# Designing a minibinder for a TrfB repressor domain-containing protein

The target is a TrfB transcriptional repressor protein domain-containing protein from Streptomycetaceae, possibly a single domain of it: MTTCITTPGCVMLLGMTETDWRNRVRAEDELLEQLAAATKQASQRRAAALLEGVAELGTATAVGNEFGITQQAVSKAIAKYRSALDQTTE

The starting binder has 86 residues: SNAHVAENDAALMLIDAFVDVVSAIDEVKRAGSLSARARRKILRHHRRLKRLIREFKKKFPNSTRIQQLADLLGTVADYEVAKALA

The two are predicted to dock like this:
């Protein structure tokens, strides 16, 4: 049992949070930012995995066939990943 | 099948175009300022993404996956670009 339930000030605080559409907007804005960052990171990790697959199977064509995409899609993802690595190395 | 491969490739092209938008915005965040050149780069990638969304929603009108992915990436990119250029 929390002491907040028996205090008049707790009722006022609950009323303020119930009308706070601004906090709901900020929460969804934060989620949109997280989705953008997560998508970029997942794309980079996926491309790194594809590069390992090409090394194992020998060709981008073989990797593409296994995952139902063209070798061009595989090669483009890998090239973009390598370009991103070059931009982050000092 | 060939139709499934085309749909998979389209999904990846949408994601790739979206990442280009986010990466261009990240360059501005790292630089700490929004130059005229950086603004043009963000807008160029955003226009390309919007064009691909329109194209693939038309090409795959019955693909729930393409429709939902295009809507999501468009919404997030529109938000990110508006915030970056504000």
């Amino acid at each position: 049992m929390t002491t907040c339930i028996t205090t008049p000030g707790c009722v006022m605080l609950l009323g303020m949070t119930e009308t706070d559409w601004r906090n709901r907007v900020r929460a969804e804005d934060e989620l949109l930012e997280q989705l953008a960052a997560a998508t970029k990171q997942a794309s980079q990790r996926r491309a790194a995995a594809l590069l390992e697959g090409v090394a194992e199977l020998g060709t981008a064509t073989a990797v593409g066939n296994e995952f139902g995409i063209t070798q061009q899609a595989v090669s483009k993802a890998i090239a973009k990943y390598r370009s991103a690595l070059d931009q982050t190395t000092e | 099948s060939n139709a499934h491969v085309a749909e998979n490739d389209a999904a990846l092209m949408l994601i790739d175009a979206f990442v280009d938008v986010v990466s261009a915005i990240d360059e501005v965040k790292r630089a700490g300022s929004l130059s005229a050149r950086a603004r043009r780069k963000i807008l160029r990638h955003h226009r390309r993404l919007k064009r691909l969304i329109r194209e693939f929603k038309k090409k795959f009108p019955n693909s729930t996956r393409i429709q939902q992915l295009a809507d999501l990436l468009g919404t997030v990119a529109d938000y990110e670009v508006a915030k970056a250029l504000a």

The binder's first helix runs along target Ala36, Thr39, Lys40, Arg46, Lys76 and Lys80, and meets the target loop from Gly68 to Thr70. Its third helix lies against target Asp29, Leu32, Glu33 and Ala36.

All structures and outcomes here are computed, and none is measured. Each design adds binder mutations to the reference, meaning the best design so far.

## The two contacting helices

Q: Binder Asp16, in the first helix, forms salt bridges with target Lys76 and Lys80. After p.Asp16Asn, how well does this binder bind?

A: Probably less well than before. The prediction yields no reliable placement on the target. Asparagine keeps the size but drops the charge, which likely matters beside these lysines.

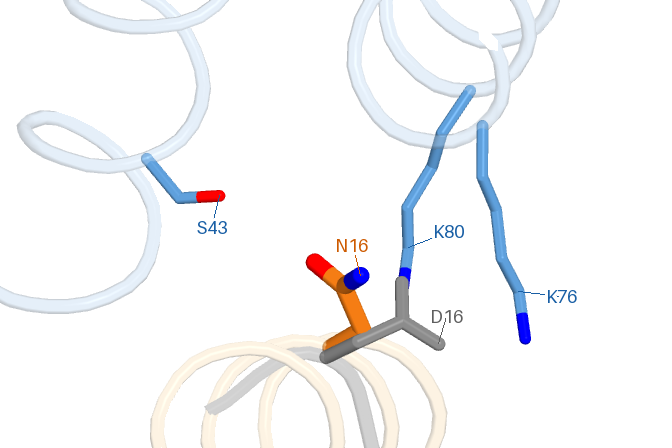
Binder p.Asp16Asn with target Ser43, Lys76 and Lys80; close-ups show the old side chain in gray, the new in orange and target residues in blue. Dashes in these pictures mark polar contacts in a single prediction; the discussion ignores those that don't recur across predictions.

Q: Binder Glu80, in the third helix, rests against target Ala36. Suppose someone swaps in p.Glu80Leu. Is that an upgrade for binding?

A: Yes, a large predicted upgrade, and this becomes the reference. Leucine only grazes target Glu33 and Ala36, while binder Val76 loses target Ala36 and binder Tyr79 loses target Leu32. Added packing cannot explain the gain; removing a negative charge near target Glu33 might.

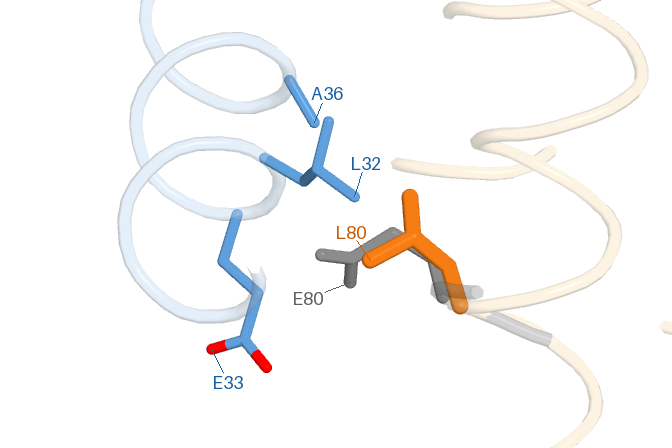
Binder p.Glu80Leu with target Leu32, Glu33 and Ala36.

Q: Binder Ser23, in the first helix, just brushes target Lys40. What is the expected binding outcome of p.Ser23Trp?

A: Probably diminished binding, so the reference stays. Tryptophan packs against target Lys40, and binder Tyr79 regains target Leu32. These added contacts leave the decline unexplained.

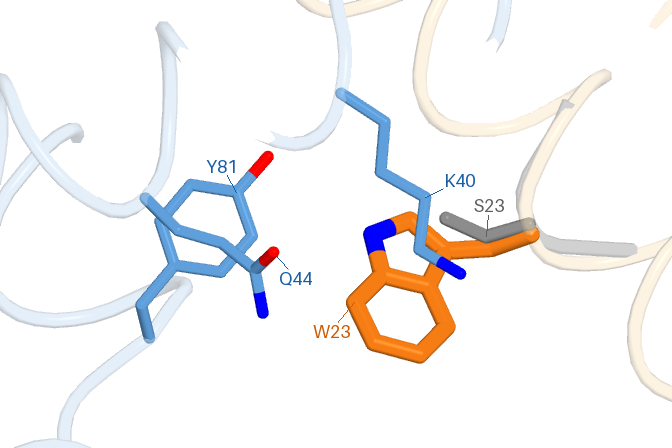
Binder p.Ser23Trp with target Lys40, Gln44 and Tyr81.

Q: In the binder's first helix, Leu12 touches target Arg46 and Ile69, Asp16 pairs with target Lys80, Phe18 touches target Ala36 and Thr39, and Val22 touches target Lys40. Is combining p.Leu12Phe, p.Asp16Glu, p.Phe18Ala and p.Val22Phe a gain or a loss for binding?

A: A predicted gain, and all four mutations join Leu80 in the reference. Binder Phe12 lies against target Arg46, while binder Glu16 keeps the salt bridge and hydrogen-bonds to target Ser43. Binder Ala18 has no lasting contact, but binder Phe22 covers target Ala36, Thr39 and Lys40, apparently taking over the old ring's role.

The binder's Val76 and Tyr79 recover their lost contacts, and its Arg48 no longer sits near the like-charged target Lys76. No single mutation can be credited.

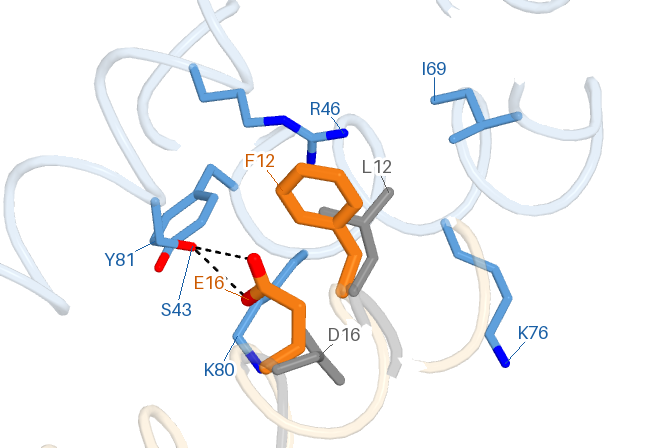
Binder p.Asp16Glu and p.Leu12Phe with target Ser43, Arg46, Ile69, Lys76, Lys80 and Tyr81.

## The target loop and the lysine patch

Q: Binder Asn8, early in the first helix, hydrogen-bonds to the backbone of target Gly68. Would the p.Asn8Pro variant bind less well than the reference?

A: Yes, far less well in the prediction. Proline scarcely reaches target Gly68 and Ile69, and binder Val5 loses both. New contacts elsewhere, including a salt bridge from binder Lys29 to target Glu33, do not compensate. Proline cannot donate the hydrogen bond and may also distort the helix.

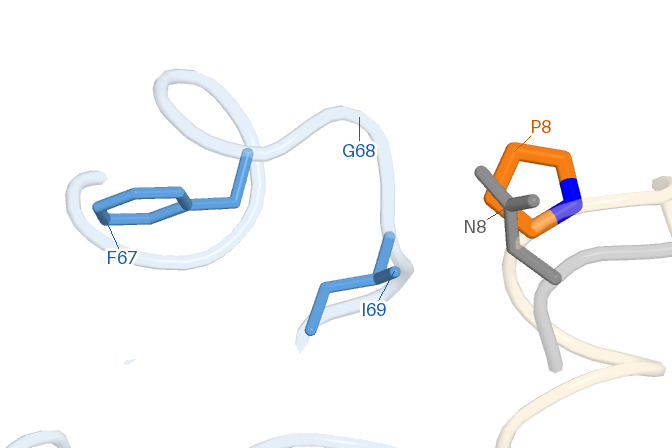
Binder p.Asn8Pro with target Phe67, Gly68 and Ile69.

Q: Binder Glu16 hydrogen-bonds to target Ser43 and forms a salt bridge with target Lys80. Is p.Glu16Met harmful or helpful?

A: Harmful, according to the model. Methionine packs against target Lys76, Ala77 and Lys80 but makes neither polar interaction. Both neutral replacements at this position fare worse, suggesting that the charge matters.

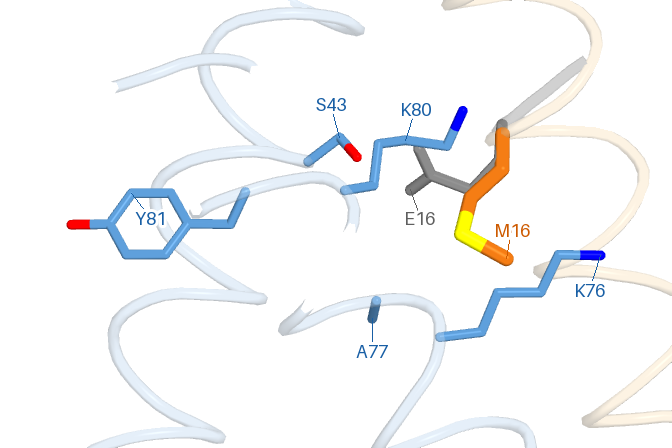
Binder p.Glu16Met with target Ser43, Lys76, Ala77, Lys80 and Tyr81.

Q: One helical turn along, binder Asp20 also forms a salt bridge with target Lys80. After p.Asp20Asn, how well does this binder bind?

A: Probably less well than before. Asparagine still hydrogen-bonds to that lysine, but a neutral amide seems a poor substitute for an opposite charge.

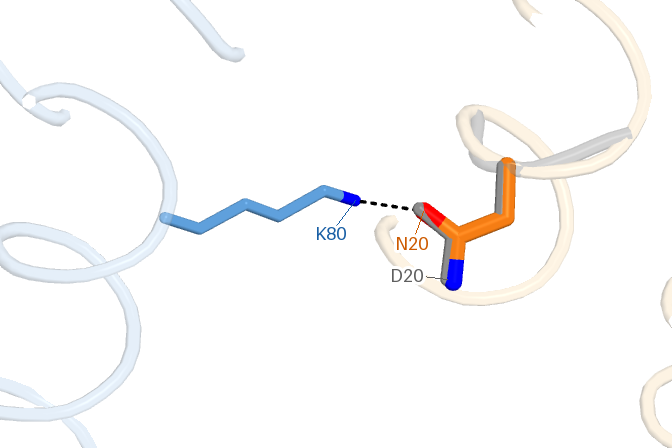
Binder p.Asp20Asn with target Lys80.

## Along the target helix from Asp29 to Lys40

Q: Binder Lys83, late in the third helix, forms a salt bridge with target Glu33. Suppose someone swaps in p.Lys83Pro. Is that an upgrade?

A: No, a large predicted downgrade. Proline makes no consistent contact with the target. The lost salt bridge and a disturbed helix are both plausible causes, and this design cannot separate them.

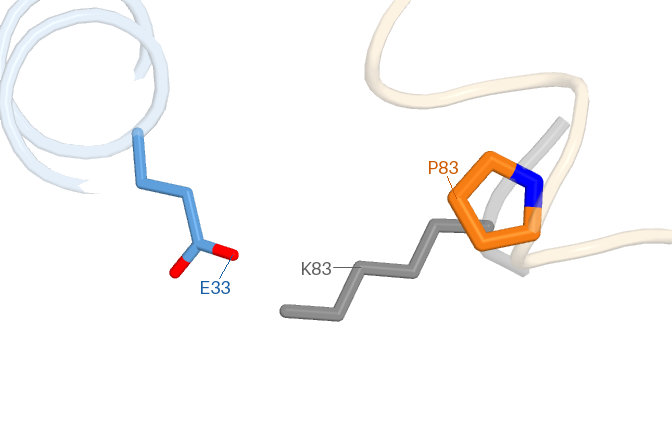
Binder p.Lys83Pro with target Glu33.

Q: Binder Val19 touches target Thr39 and Lys40, and binder Phe22 touches both plus target Ala36. The binder's Asp20 and Lys83 pair with target Lys80 and Glu33, respectively. What is the expected outcome of p.Val19Leu, p.Asp20Ala, p.Phe22Val and p.Lys83Val together?

A: Probably much diminished binding, with no dependable model of the complex. Removing an aromatic ring and the charges behind two salt bridges may be too much, though the blame cannot be divided.

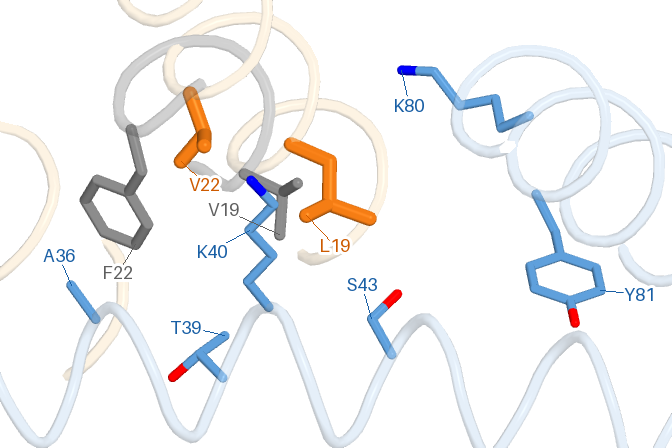
Binder p.Val19Leu and p.Phe22Val with target Ala36, Thr39, Lys40, Ser43, Lys80 and Tyr81.

Q: Binder Phe22 spans target Ala36, Thr39 and Lys40. Is p.Phe22Leu alone a gain or a loss for binding?

A: Seemingly a large loss, as predicted. Leucine keeps target Ala36 and Lys40 but misses Thr39, and binder Val76 slips off target Leu32. A smaller hydrophobic side chain appears unable to fill the space.

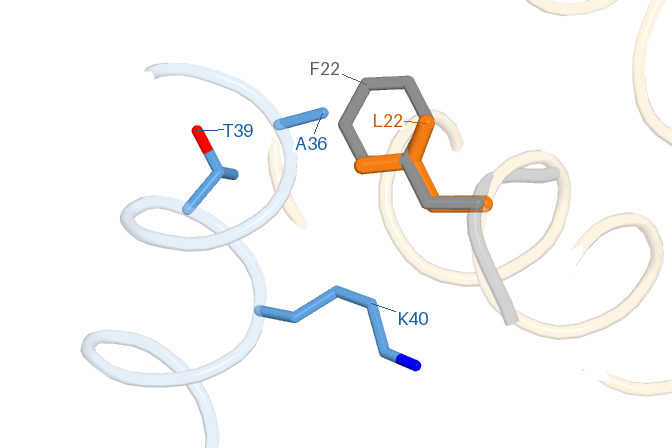
Binder p.Phe22Leu with target Ala36, Thr39 and Lys40.

Q: Would p.Phe22Gln, which puts an amide in place of the same ring over target Ala36, Thr39 and Lys40, bind less well than the reference?

A: Yes, it is expected to bind far less well. Glutamine loses the same contacts as leucine. Since polar and nonpolar replacements both fall short, the ring's size and flat shape are probably what count.

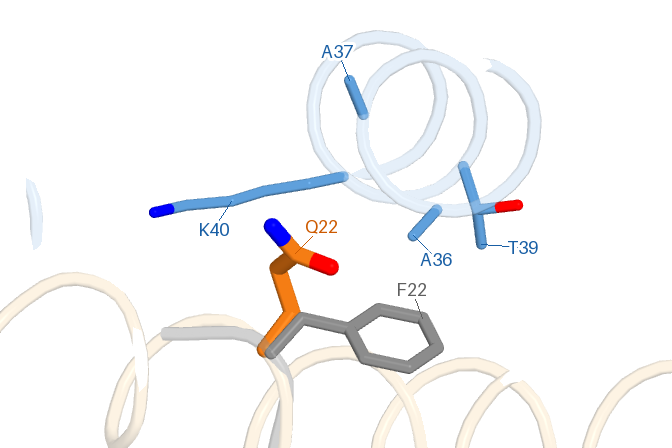
Binder p.Phe22Gln with target Ala36, Ala37, Thr39 and Lys40.

Q: Binder Phe12 touches target Arg46, and binder Phe22 covers target Ala36, Thr39 and Lys40. Binder Tyr79 lies on target Asp29, Leu32 and Glu33, hydrogen-bonding to the last, which binder Leu80 also touches. Is the combination of p.Phe12Leu, p.Phe22Val, p.Tyr79His and p.Leu80Glu harmful or helpful?

A: Very harmful in the prediction, which finds no convincing bound arrangement. The design gives up the ring at position 22 and restores the acid at 80. Both are suspects given earlier results, but neither is isolated here.

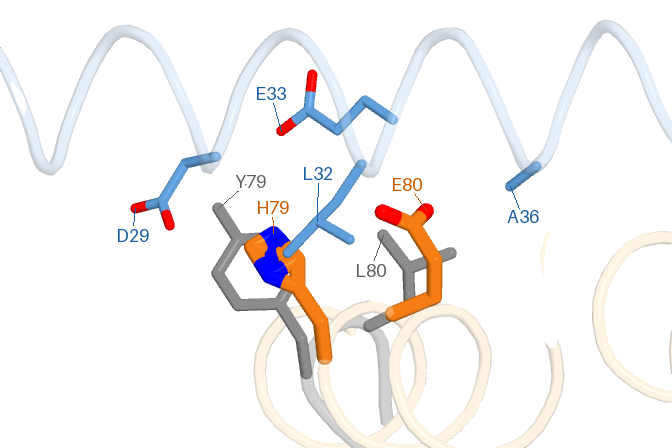
Binder p.Tyr79His and p.Leu80Glu with target Asp29, Leu32, Glu33 and Ala36.

Q: Binder Asp20 pairs with target Lys80, binder Phe22 covers target Ala36, Thr39 and Lys40, binder Ser23 brushes that same Lys40, and binder Leu80 touches target Glu33. After p.Asp20Glu, p.Phe22Leu, p.Ser23Leu and p.Leu80Ile, how well does this binder bind?

A: Probably far less well than before, and its position on the target is uncertain. Because p.Phe22Leu is costly alone, it could account for much of this. The other mutations evidently do not rescue it, and their own effects remain unknown.

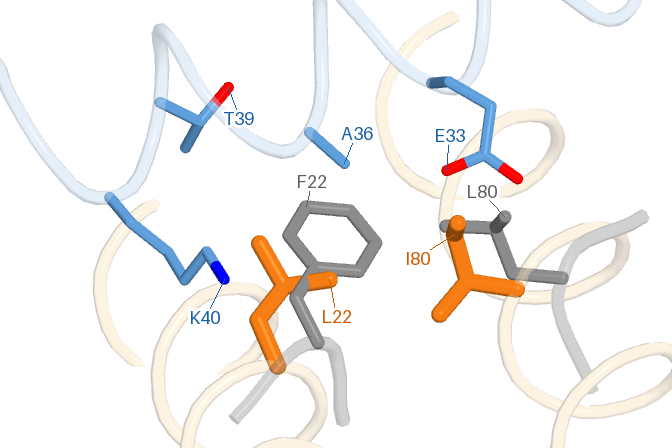
Binder p.Phe22Leu and p.Leu80Ile with target Glu33, Ala36, Thr39 and Lys40.

## The two ends of the first helix's contact surface

Q: Binder Asn8 hydrogen-bonds to the backbone of target Gly68. Suppose someone swaps in p.Asn8Tyr. Is that an upgrade?

A: No, a large predicted downgrade, with no trustworthy docked structure. Tyrosine lacks proline's backbone constraint yet also fares badly, suggesting that the loop suits a compact hydrogen-bond donor.

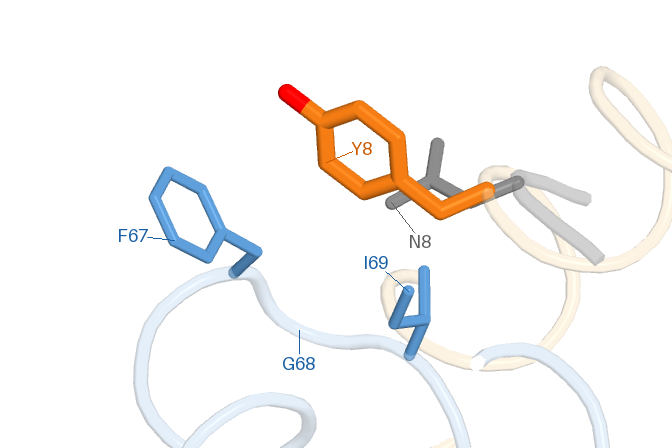
Binder p.Asn8Tyr with target Phe67, Gly68 and Ile69.

Q: Binder Ser23 still only brushes target Lys40. What is the expected outcome of p.Ser23Trp in the present reference, which carries Phe12, Glu16, Ala18 and Phe22?

A: Probably improved binding, and this becomes the reference. Tryptophan now packs against target Tyr81 as well as Lys40, and hydrogen-bonds to that tyrosine. Binder Val19 also gains target Ser43.

In the earlier background, the same mutation makes no contact with target Tyr81 and fares worse. The intervening mutations may position the ring to reach it, so a side chain's value can depend on its neighbours.

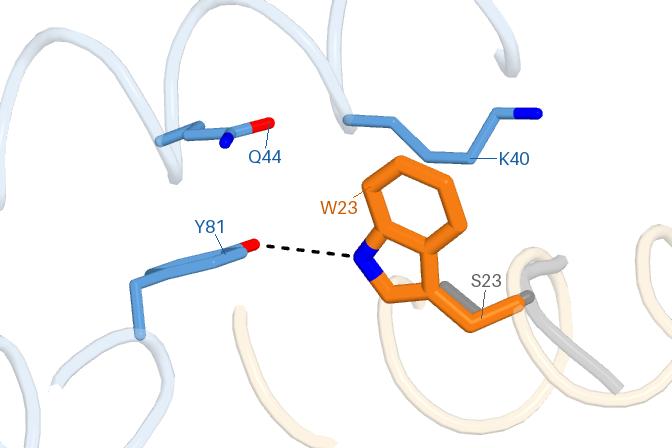
Binder p.Ser23Trp with target Lys40, Gln44 and Tyr81.

## The charged patches

Q: Binder Tyr79 lies across target Asp29, Leu32 and Glu33. Is p.Tyr79Glu a gain or a loss for binding?

A: A large predicted loss. Of those target residues, glutamate keeps only Leu32. Binder Phe12 also loses target Ile69, and binder Val76 loses target Ala36. Trading a broad ring for a negative charge beside two target acids likely costs packing and adds repulsion.

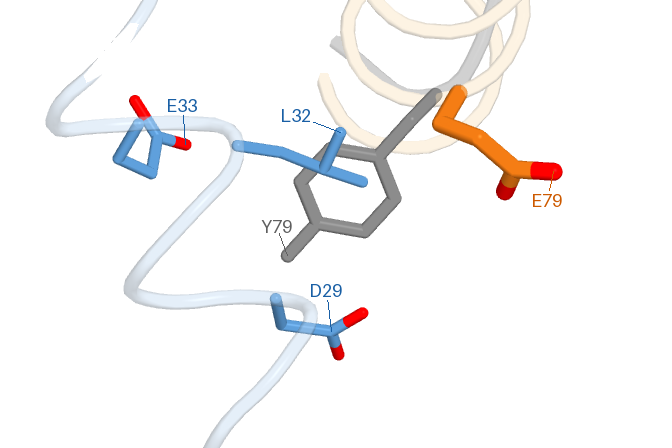
Binder p.Tyr79Glu with target Asp29, Leu32 and Glu33.

Q: Binder Asp20 forms a salt bridge with target Lys80. Would the p.Asp20Arg variant bind less well than the reference?

A: Yes, far less well by the model's estimate. Arginine presses a positive charge against that lysine. Binder Trp23 shifts from target Lys40 to Lys80, while the binder's Phe12 and Val19 lose target Ile69 and Ser43, respectively. Neutralizing position 20 hurts and reversing its charge hurts greatly, consistent with an electrostatic role.

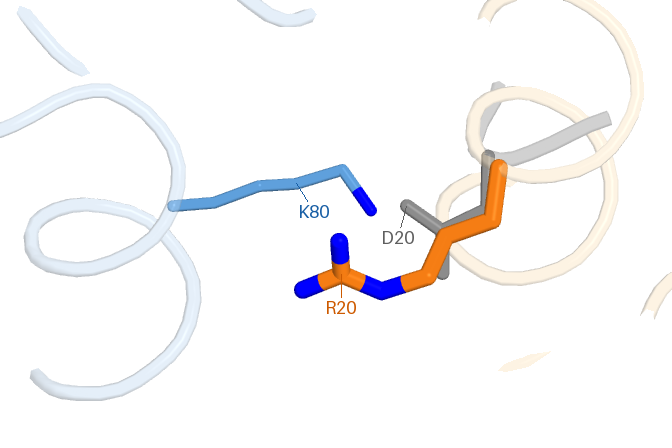
Binder p.Asp20Arg with target Lys80.

Q: Is p.Tyr79Phe, which removes the hydroxyl from the binder ring lying on target Asp29, Leu32 and Glu33, harmful or helpful?

A: Neither, apparently. Predicted binding is about the same, so the reference keeps tyrosine. Phenylalanine preserves the packing, suggesting that the ring matters more than its hydroxyl.

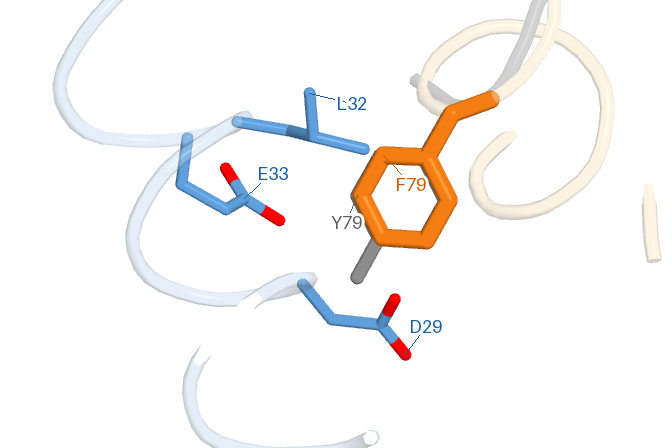
Binder p.Tyr79Phe with target Asp29, Leu32 and Glu33.

## What this target wants

The best design carries p.Leu12Phe, p.Asp16Glu, p.Phe18Ala, p.Val22Phe, p.Ser23Trp and p.Glu80Leu. It is predicted to bind far better than the start, with a confidently modelled interface.

Its sequence is: SNAHVAENDAAFMLIEAAVDVFWAIDEVKRAGSLSARARRKILRHHRRLKRLIREFKKKFPNSTRIQQLADLLGTVADYLVAKALA

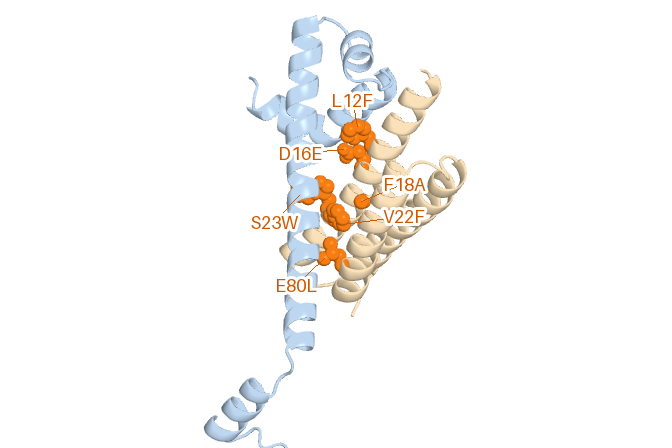
The whole final complex, with the target in pale blue, the binder in pale orange and side chains that differ from the start as orange spheres.

Along the binder's first helix, the predictions favor asparagine at 8 for the backbone of target Gly68, and acids at 16 and 20 for target Lys80. They favor phenylalanine at 22 over target Ala36, Thr39 and Lys40, and tryptophan at 23 where it can reach target Tyr81. The binder's Val5, Asp9, Phe12, Val19 and Asp26 also contact the target, but none is tested alone.

Along the binder's third helix, the predictions favor an aromatic ring at 79 over target Asp29, Leu32 and Glu33, leucine at 80, and keeping Lys83 opposite target Glu33.

They disfavor acids at binder positions 79 and 80, neutral residues at 16 and 20, a positive charge at 20, smaller side chains at 22, tyrosine at 8, and proline at 8 or 83.